# Designing a nanobody against a DUF2293 protein

The target is a DUF2293 domain-containing protein from unclassified candidate division NC10.

Target sequence: MAEGPRVIWITHKSGEHCGGCGAELFRGDFLQITREEGIRCMACAGLADLVYLPAGDQALTRRALAASPLSAIVVKFSRHRKRSERQGVLVAAAAIETAKQECERDAARREKGRERRRARDEAADREYVARFAERILELYPVCPRADADTIARHACEKYSGRVGRSAGAKQFNARAITLAVQAYIRHQYTSYDELLAQGLEPFEARPMVADRIKDLLYRWRGD

Starting nanobody, numbered sequentially along the chain: EVQLVESGGGLVQPGGSLRLSCTTSTSLSNLLVTGWYRQAPGKQRELVASIISDGKTKYADSMKGRFTISRDNARNTVFLEMNNLTTEDTAVYYCNAVRKGPSGDLIFYWGQGTQVTVSS

The predicted pose of the binder on its target:
């Protein structure tokens, strides 16, 4: 007897009577509509022991329905939209508890996966920073170590919110290193940020500090 | 050494106008940026307007439409024309200039300031 889901209505009016037992039904009550007896209360429908679970959490609702041997879908007629609208479900109380436990197990498993991923990312970050700083000192031997380390950490931070550390060798080639060093010098060793505070756009301010950047790059090369 | 001398401040009624002048001791062509800042009692100094060497002007958002920065290269003078003044414009107004030094570093100069008071 694989019948379709049972449908239970929330009534809009009082004064209706159960066709099975004669009990009066009031606005907001649950009822079943049948051909043979008209409307039936939850007791006559055999659903009195079920618990109402309102719509909201789709995973919880789906799992509760699957765990409940007897269930129903609760609908309400919308006069405004001229159609029935799902309000929730009727399920066994034990089925709700089972569904909650499954939802909690999923959350714990996801957290453990996040922790493992974080540890791998931190190790990759440390390797990236060490390699980047080493390349800086290869190209700019007179660059202070504290500056090289700071530049490498800034470069790593630019990749912190992205997918993958991508192209590999491109990130450590001479052009990439020089661009990172130039950007650092511009903010740390020139008045660039003061020019921006005066209302200049980056394209206006950059030429004004370019000679200072060139001078410091030349000195850091050690030639 | 660059010297900046402001003038034109004073007392004015709300809705009034003032024109500030800043005369520099060097040709304006030697300066990368010139501009005006102001500082009201108990507040931080803030940009009002600036003009860069190519003639492009910049304004703080609150000054747009009321204030105009300009320059006279022949007289080495930068102007700030202030219109529709309110009591909130009361401040000391400072001229500022930026020059490139011999090593390529930037050198910032400040005037002594001129008081603008807007009072009914």
């Amino acid at each position: 007897m694989a019948e379709g889901p049972r449908v239970i209505w929330i009534t809009h009016k009082s004064g209706e009577h159960c066709g099975g037992c004669g009990a009066e039904l009031f606005r907001g009550d649950f009822l079943q509509i049948t051909r043979e007896e008209g409307i039936r209360c939850m007791a006559c429908a055999g659903l009195a022991d079920l618990v109402y679970l309102p719509a909201g959490d789709q995973a919880l609702t789906r799992r509760a329905l699957a765990a409940s041997p007897l269930s129903a879908i609760v609908v309400k007629f919308s006069r405004h939209r001229k159609r029935s609208e799902r309000q929730g479900v009727l399920v066994a109380a034990a089925a709700i508890e089972t569904a909650k436990q499954e939802c909690e197990r999923d959350a714990a498993r996801r957290e453990k996966g996040r922790e493992r991923r974080r540890a791998r990312d931190e190790a990759a970050d440390r390797e990236y920073v060490a390699r980047f700083a080493e390349r800086i000192l290869e190209l700019y031997p007179v660059c202070p170590r504290a500056d090289a380390d700071t530049i490498a950490r800034h470069a790593c931070e630019k990749y912190s919110g992205r997918v993958g550390r991508s192209a590999g060798a491109k990130q450590f080639n001479a052009r990439a290193i020089t661009l990172a060093v130039q950007a650092y010098i511009r903010h740390q060793y020139t008045s660039y940020d003061e020019l921006l505070a005066q209302g200049l756009e980056p394209f206006e301010a950059r030429p004004m500090v370019a000679d200072r950047i060139k001078d410091l790059l030349y000195r850091w090369r050690g030639d | 050494e660059v010297q900046l001398v402001e003038s034109g401040g004073g007392l004015v009624q709300p809705g009034g106008s003032l024109r500030l002048s800043c005369t520099t001791s060097t040709s304006l062509s030697n300066l990368l940026v010139t501009g005006w800042y102001r500082q009201a009692p108990g507040k931080q100094r803030e940009l009002v307007a600036s003009i860069i060497s190519d003639g492009k002007t910049k304004y703080a958002d609150s000054m747009k439409g009321r204030f105009t920065i300009s320059r006279d290269n022949a007289r080495n003078t930068v102007f700030l024309e202030m219109n529709n003044l309110t009591t909130e414009d009361t401040a000391v107004y400072y001229c500022n200039a930026v020059r490139k030094g011999p090593s390529g570093d930037l050198i910032f100069y400040w005037g002594q300031g001129t008081q603008v008071t807007v009072s009914s």

All structures and outcomes here come from computational predictions of the binding interface, not from measurements.

## 1. F108L

What happens when F108 in the nanobody's CDR3 becomes leucine? The predicted effect is strongly negative. F108 rests against the target's S191 and E194, whereas the leucine variant cannot be placed on the target with confidence. The broad ring may provide support that leucine cannot, but there are no reliable new contacts to compare. The starting design stays.

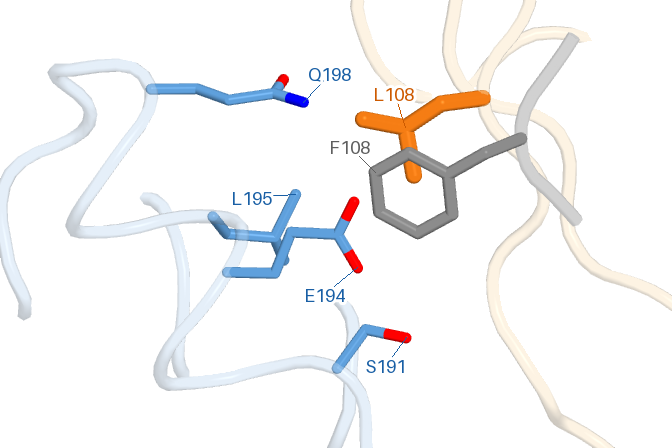
Close-up of F108L, with the old side chain in gray, the new one in orange and target residues S191, E194, L195 and Q198 in blue. Only one of the repeated predictions is pictured each time, with dashes for its possible hydrogen bonds; some don't hold up in repeat predictions, and the text doesn't count them.

## 2. S50T and I52L

How do two conservative CDR2 swaps, S50T and I52L, fare together? The design ranks better, and both are carried forward. T50 retains serine's hydrogen bond to the backbone of target Q198, and L52 lies against target L200 and E204, as isoleucine did. Nanobody Y37 loses its packing against Q198. These contacts do not explain the gain, and neither swap can be credited alone.

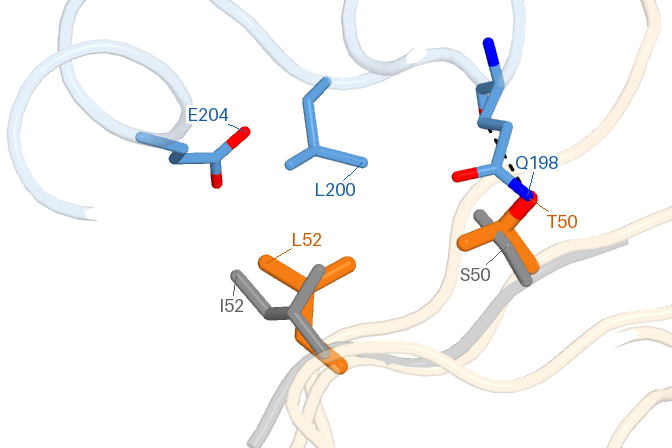
Close-up of S50T and I52L with target residues Q198, L200 and E204.

## 3. G104H

What does G104H do by adding a side chain in CDR3? Predicted affinity increases. Glycine only grazes the target's M208, D211 and R212, while histidine settles against D211 and R212 and hydrogen-bonds to target D215. A polar ring plausibly suits this charged stretch of helix, offering both a packing surface and a hydrogen-bond donor. H104 joins T50 and L52.

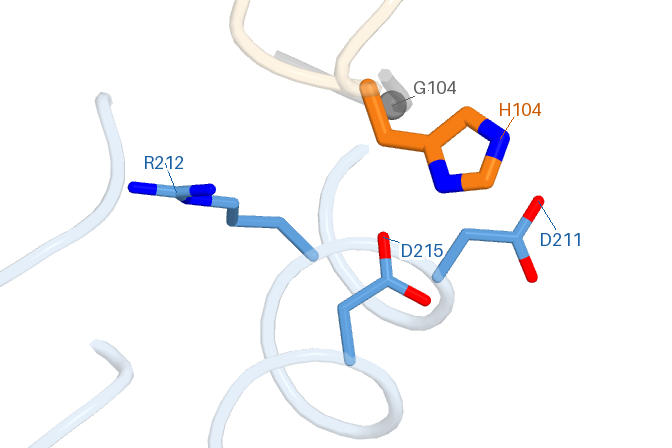
Close-up of G104H with target residues D211, R212 and D215.

## 4. T34N

Does T34N, exchanging one polar CDR1 residue for another, make a difference? The modelled interface improves, and the swap is kept. Threonine has no consistent contact with the target, and asparagine only brushes its Q198. However, the nanobody's V33 and T50 both gain packing against Q198, so the benefit may be indirect, arising from how nearby residues sit.

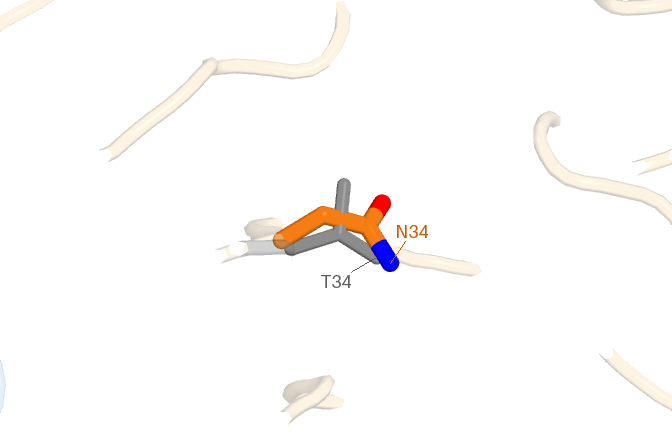
Close-up of T34N, with no target residue near enough to be drawn.

## 5. S103T

What comes of adding a methyl group in CDR3 with S103T? The predicted effect is about neutral. Both serine and threonine merely skim the target's R212 and D215, so the extra methyl probably has little to engage. The best design so far keeps S103.

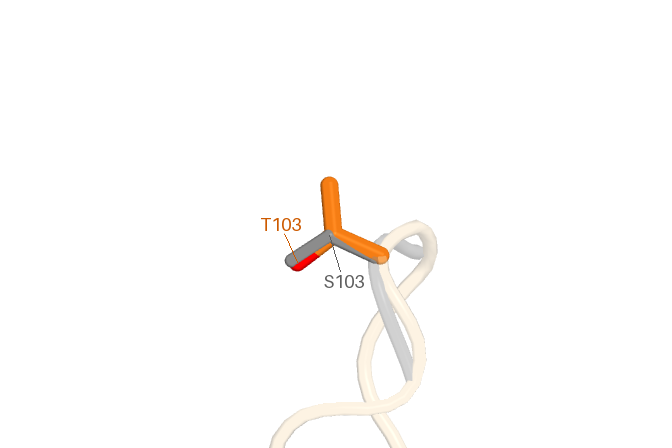
Close-up of S103T, with no target residue within drawing range.

## 6. L106F

How does the interface respond to an aromatic ring at another CDR3 position, L106F? The swap is computed to be unfavorable and is dropped. Phenylalanine keeps leucine's contacts with target S191 and L195 and also reaches M208, while the backbone of nanobody S103 gains a hydrogen bond to target R212.

In exchange, nanobody V33 and L52 lose their packing against target M208 and E204, respectively, and nanobody K100 loses its salt bridge to target D211. The ring may make room for itself at the expense of other contacts.

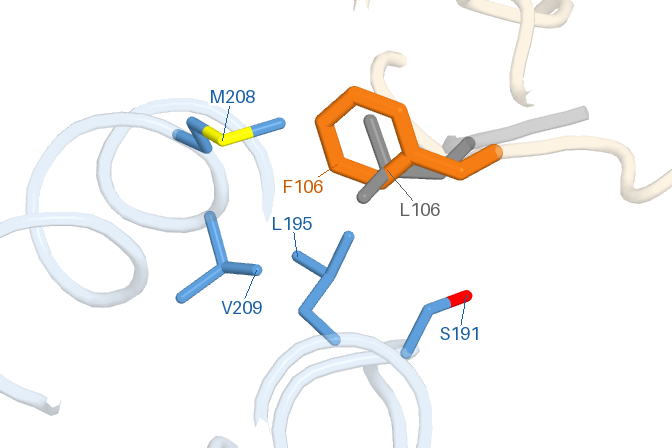
Close-up of L106F with target residues S191, L195, M208 and V209.

## 7. K56F and L106P

What if K56F in CDR2 accompanies L106P in CDR3? The design ranks far worse, and neither swap is kept. Lysine's salt bridge to target E204 gives way to a glancing contact between phenylalanine and target G199. Proline meets the target's L195 and M208, where leucine met S191 and L195.

The whole nanobody shifts. Its K58 gains a hydrogen bond to the backbone of target A197 and its F108 reaches target L195, but its V33 and Y37 lose packing. Either the missing charge or proline's rigidity could contribute.

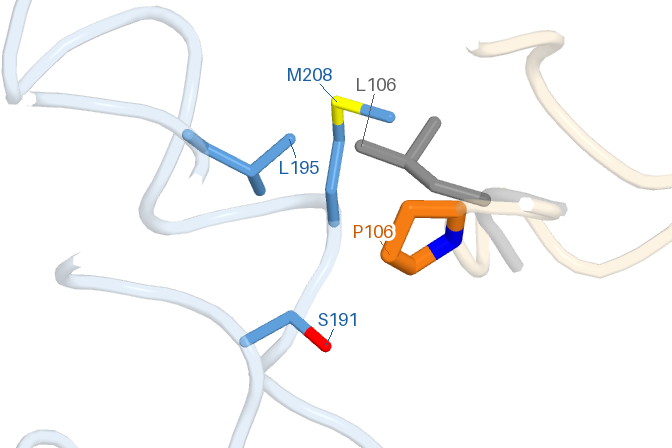
Close-up of L106P with target residues S191, L195 and M208, the old binder laid onto the new pose.

## 8. V33H

What follows when V33H puts histidine into CDR1? Predicted affinity decreases sharply, so valine stays. V33 nestles against the target's Q198, L200 and M208, whereas histidine makes only faint contact with the last two. Nanobody F108 gains packing against Q198, but T50 loses it. A larger, polar ring seems poorly matched to this largely hydrophobic patch.

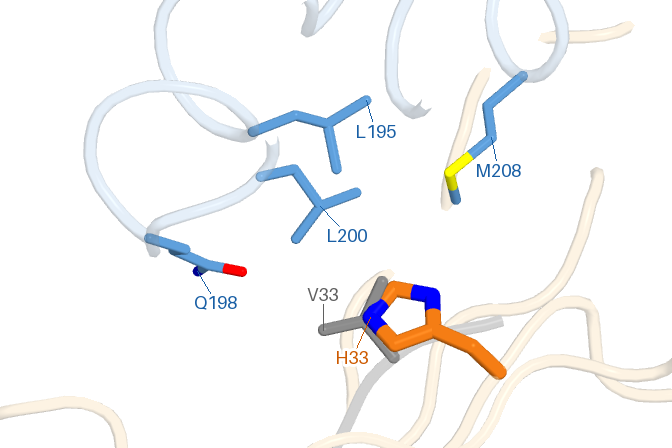
Close-up of V33H with target residues L195, Q198, L200 and M208.

## 9. K58R and H104Q

Where do K58R in CDR2 and H104Q in CDR3 take the design? The modelled interface deteriorates greatly, and both are set aside. Arginine keeps lysine's salt bridge to target E204, adds one to E201, and rests on E201 instead of G199. Glutamine still lies against target D211 and R212 but lacks histidine's hydrogen bond to D215. Nanobody V33 and T50 also lose packing against target Q198. The losses may outweigh the added salt bridge, though each swap's share is unknown.

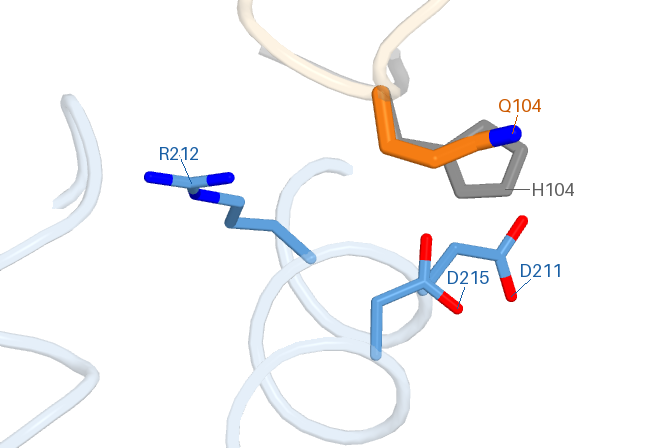
Close-up of H104Q with target residues D211, R212 and D215.

## 10. L106P

How does L106P behave on its own? It is computed to be highly unfavorable, and leucine remains. Proline stays against target S191 and forms a backbone hydrogen bond to it, but trades target L195 for V209. Nanobody D105 picks up contacts with target T190 and S191, and nanobody K58 with target L200. Meanwhile, the nanobody's F108 and T50 lose packing against target S191 and Q198, respectively. Proline may be bending the loop into a less suitable shape.

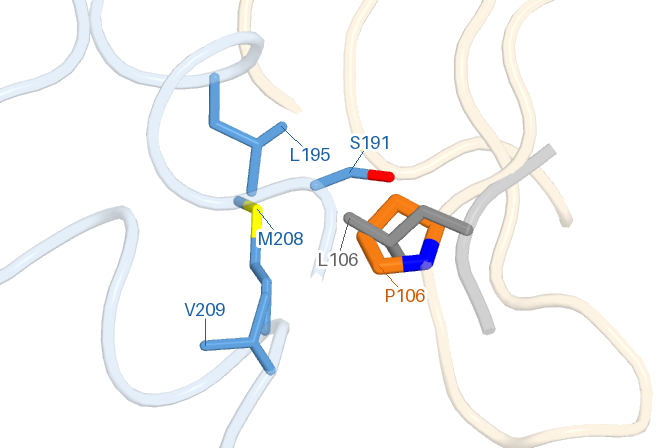
Close-up of L106P with target residues S191, L195, M208 and V209.

## 11. L52F

What is the effect of enlarging a CDR2 side chain with L52F? It ranks worse than the best design so far and is not kept. Both residues lie against the target's L200 and E204, so the difference appears elsewhere. Nanobody V33 loses packing against target Q198 and L200, and framework L47 moves from target Q198 to G199. Nanobody K58 and V98 gain packing, but the added bulk may unsettle the fit around Q198.

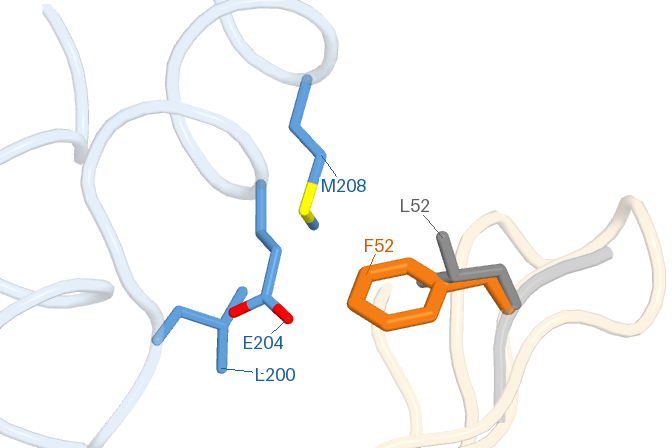
Close-up of L52F with target residues L200, E204 and M208, the old binder laid onto the new pose.

## 12. V33K

What about a long, charged side chain in CDR1, through V33K? The predicted effect is large and negative, so V33 is retained. Lysine hydrogen-bonds to target Q198 and still meets L200, but gives up valine's contact with M208. The nanobody shifts, and its L47 and T50 lose their hold on Q198, including the hydrogen bond to that residue's backbone. Taken with V33H, this suggests a site suited to a compact, nonpolar side chain.

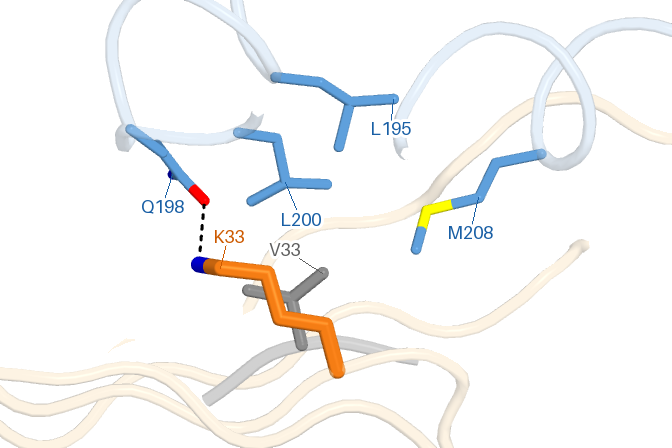
Close-up of V33K with target residues L195, Q198, L200 and M208.

## 13. L106I and F108L

How do L106I and F108L, both hydrophobic swaps in CDR3, work out together? Predicted affinity decreases steeply, and the pair is discarded. I106 stays against target S191 and adds a backbone hydrogen bond to it, but exchanges target L195 for M208. L108 keeps target E194 and loses S191. New packing by nanobody K58 and V98 apparently does not compensate. F108L also fared badly alone, so it may contribute here, while the effect of L106I is unresolved.

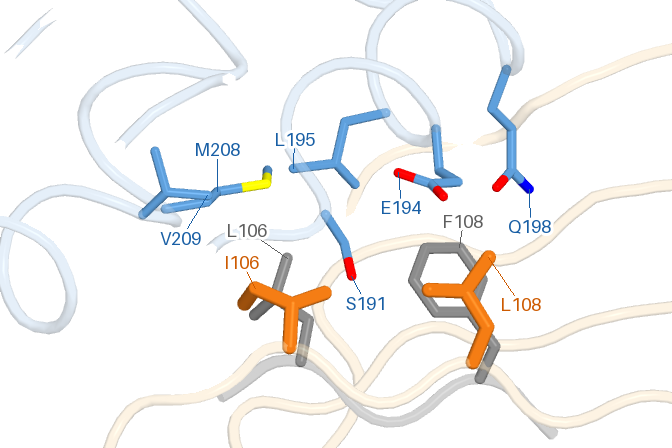
Close-up of L106I and F108L with target residues S191, E194, L195, Q198, M208 and V209.

## 14. L106T

What happens when L106T makes this position smaller and polar? The modelled interface deteriorates, and L106 stays. Threonine hydrogen-bonds to target S191 through both backbone and side chain, but leucine's packing against S191 and L195 disappears. Although nanobody F108 now reaches L195, the new bonds seem an inadequate substitute for leucine's hydrophobic fit.

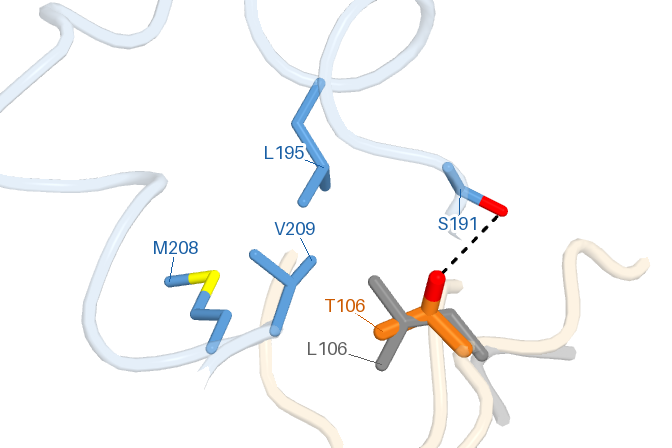
Close-up of L106T with target residues S191, L195, M208 and V209.

## 15. H104R and F108Y

What results from combining H104R and F108Y in CDR3? The pair ranks far worse and is not adopted. Arginine forms a salt bridge with target D215 but loses histidine's packing against D211 and R212. Tyrosine stays against target E194 and hydrogen-bonds to Q198, but loses phenylalanine's contact with S191. Both swaps trade packing for a polar interaction, which may be the cost, though neither is tested alone.

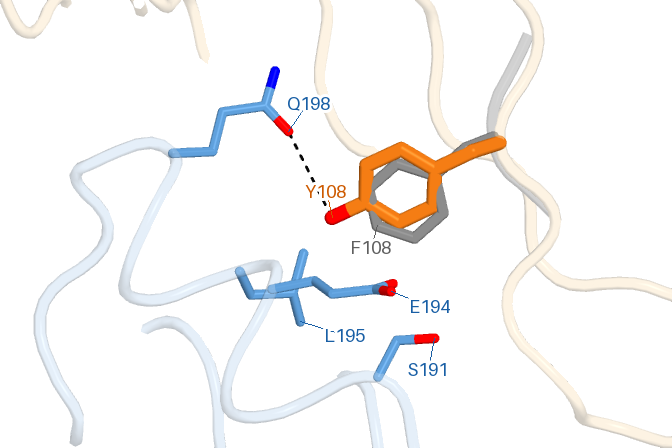
Close-up of F108Y with target residues S191, E194, L195 and Q198.

## What this target wants from a binder

The overall best design comes from trial 4 and carries T34N, S50T, I52L and G104H. It ranks far better than the start, and its interface is predicted with moderate confidence.

Final sequence: EVQLVESGGGLVQPGGSLRLSCTTSTSLSNLLVNGWYRQAPGKQRELVATILSDGKTKYADSMKGRFTISRDNARNTVFLEMNNLTTEDTAVYYCNAVRKGPSHDLIFYWGQGTQVTVSS

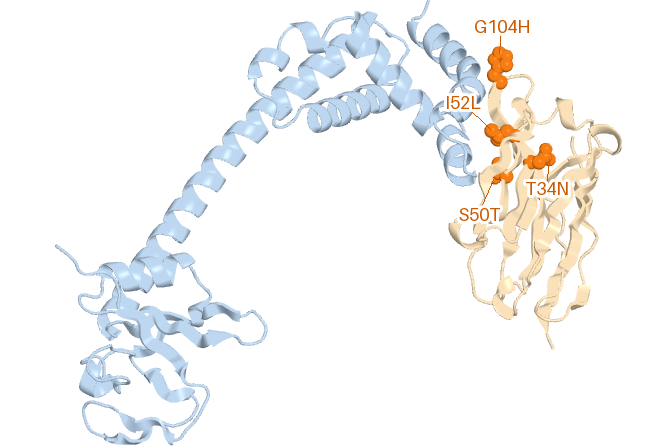
The whole final complex, with the target in pale blue, the binder in pale orange and side chains that differ from the start as orange spheres.

The predictions favor a close fit around the target's Q198, L200 and M208. On the nanobody, that means a compact, nonpolar V33 and an aliphatic L52, supported by packing from L32, Y37 and L47 and by hydrogen bonds from T50 and N96 to Q198. Nanobody N34 appears to help indirectly.

Along the target's S191, E194 and L195, they favor leucine at nanobody position 106 and phenylalanine at 108. The charged patches pair with polar partners: nanobody K56 and K58 form salt bridges with target E204, nanobody K100 does so with target D211, and nanobody H104 combines packing with a hydrogen bond to target D215.

The predictions argue against larger polar residues at nanobody position 33, phenylalanine at 52 or 106, proline or threonine at 106, and leucine at 108. Across these trials, they favor a new polar contact when the existing packing survives alongside it.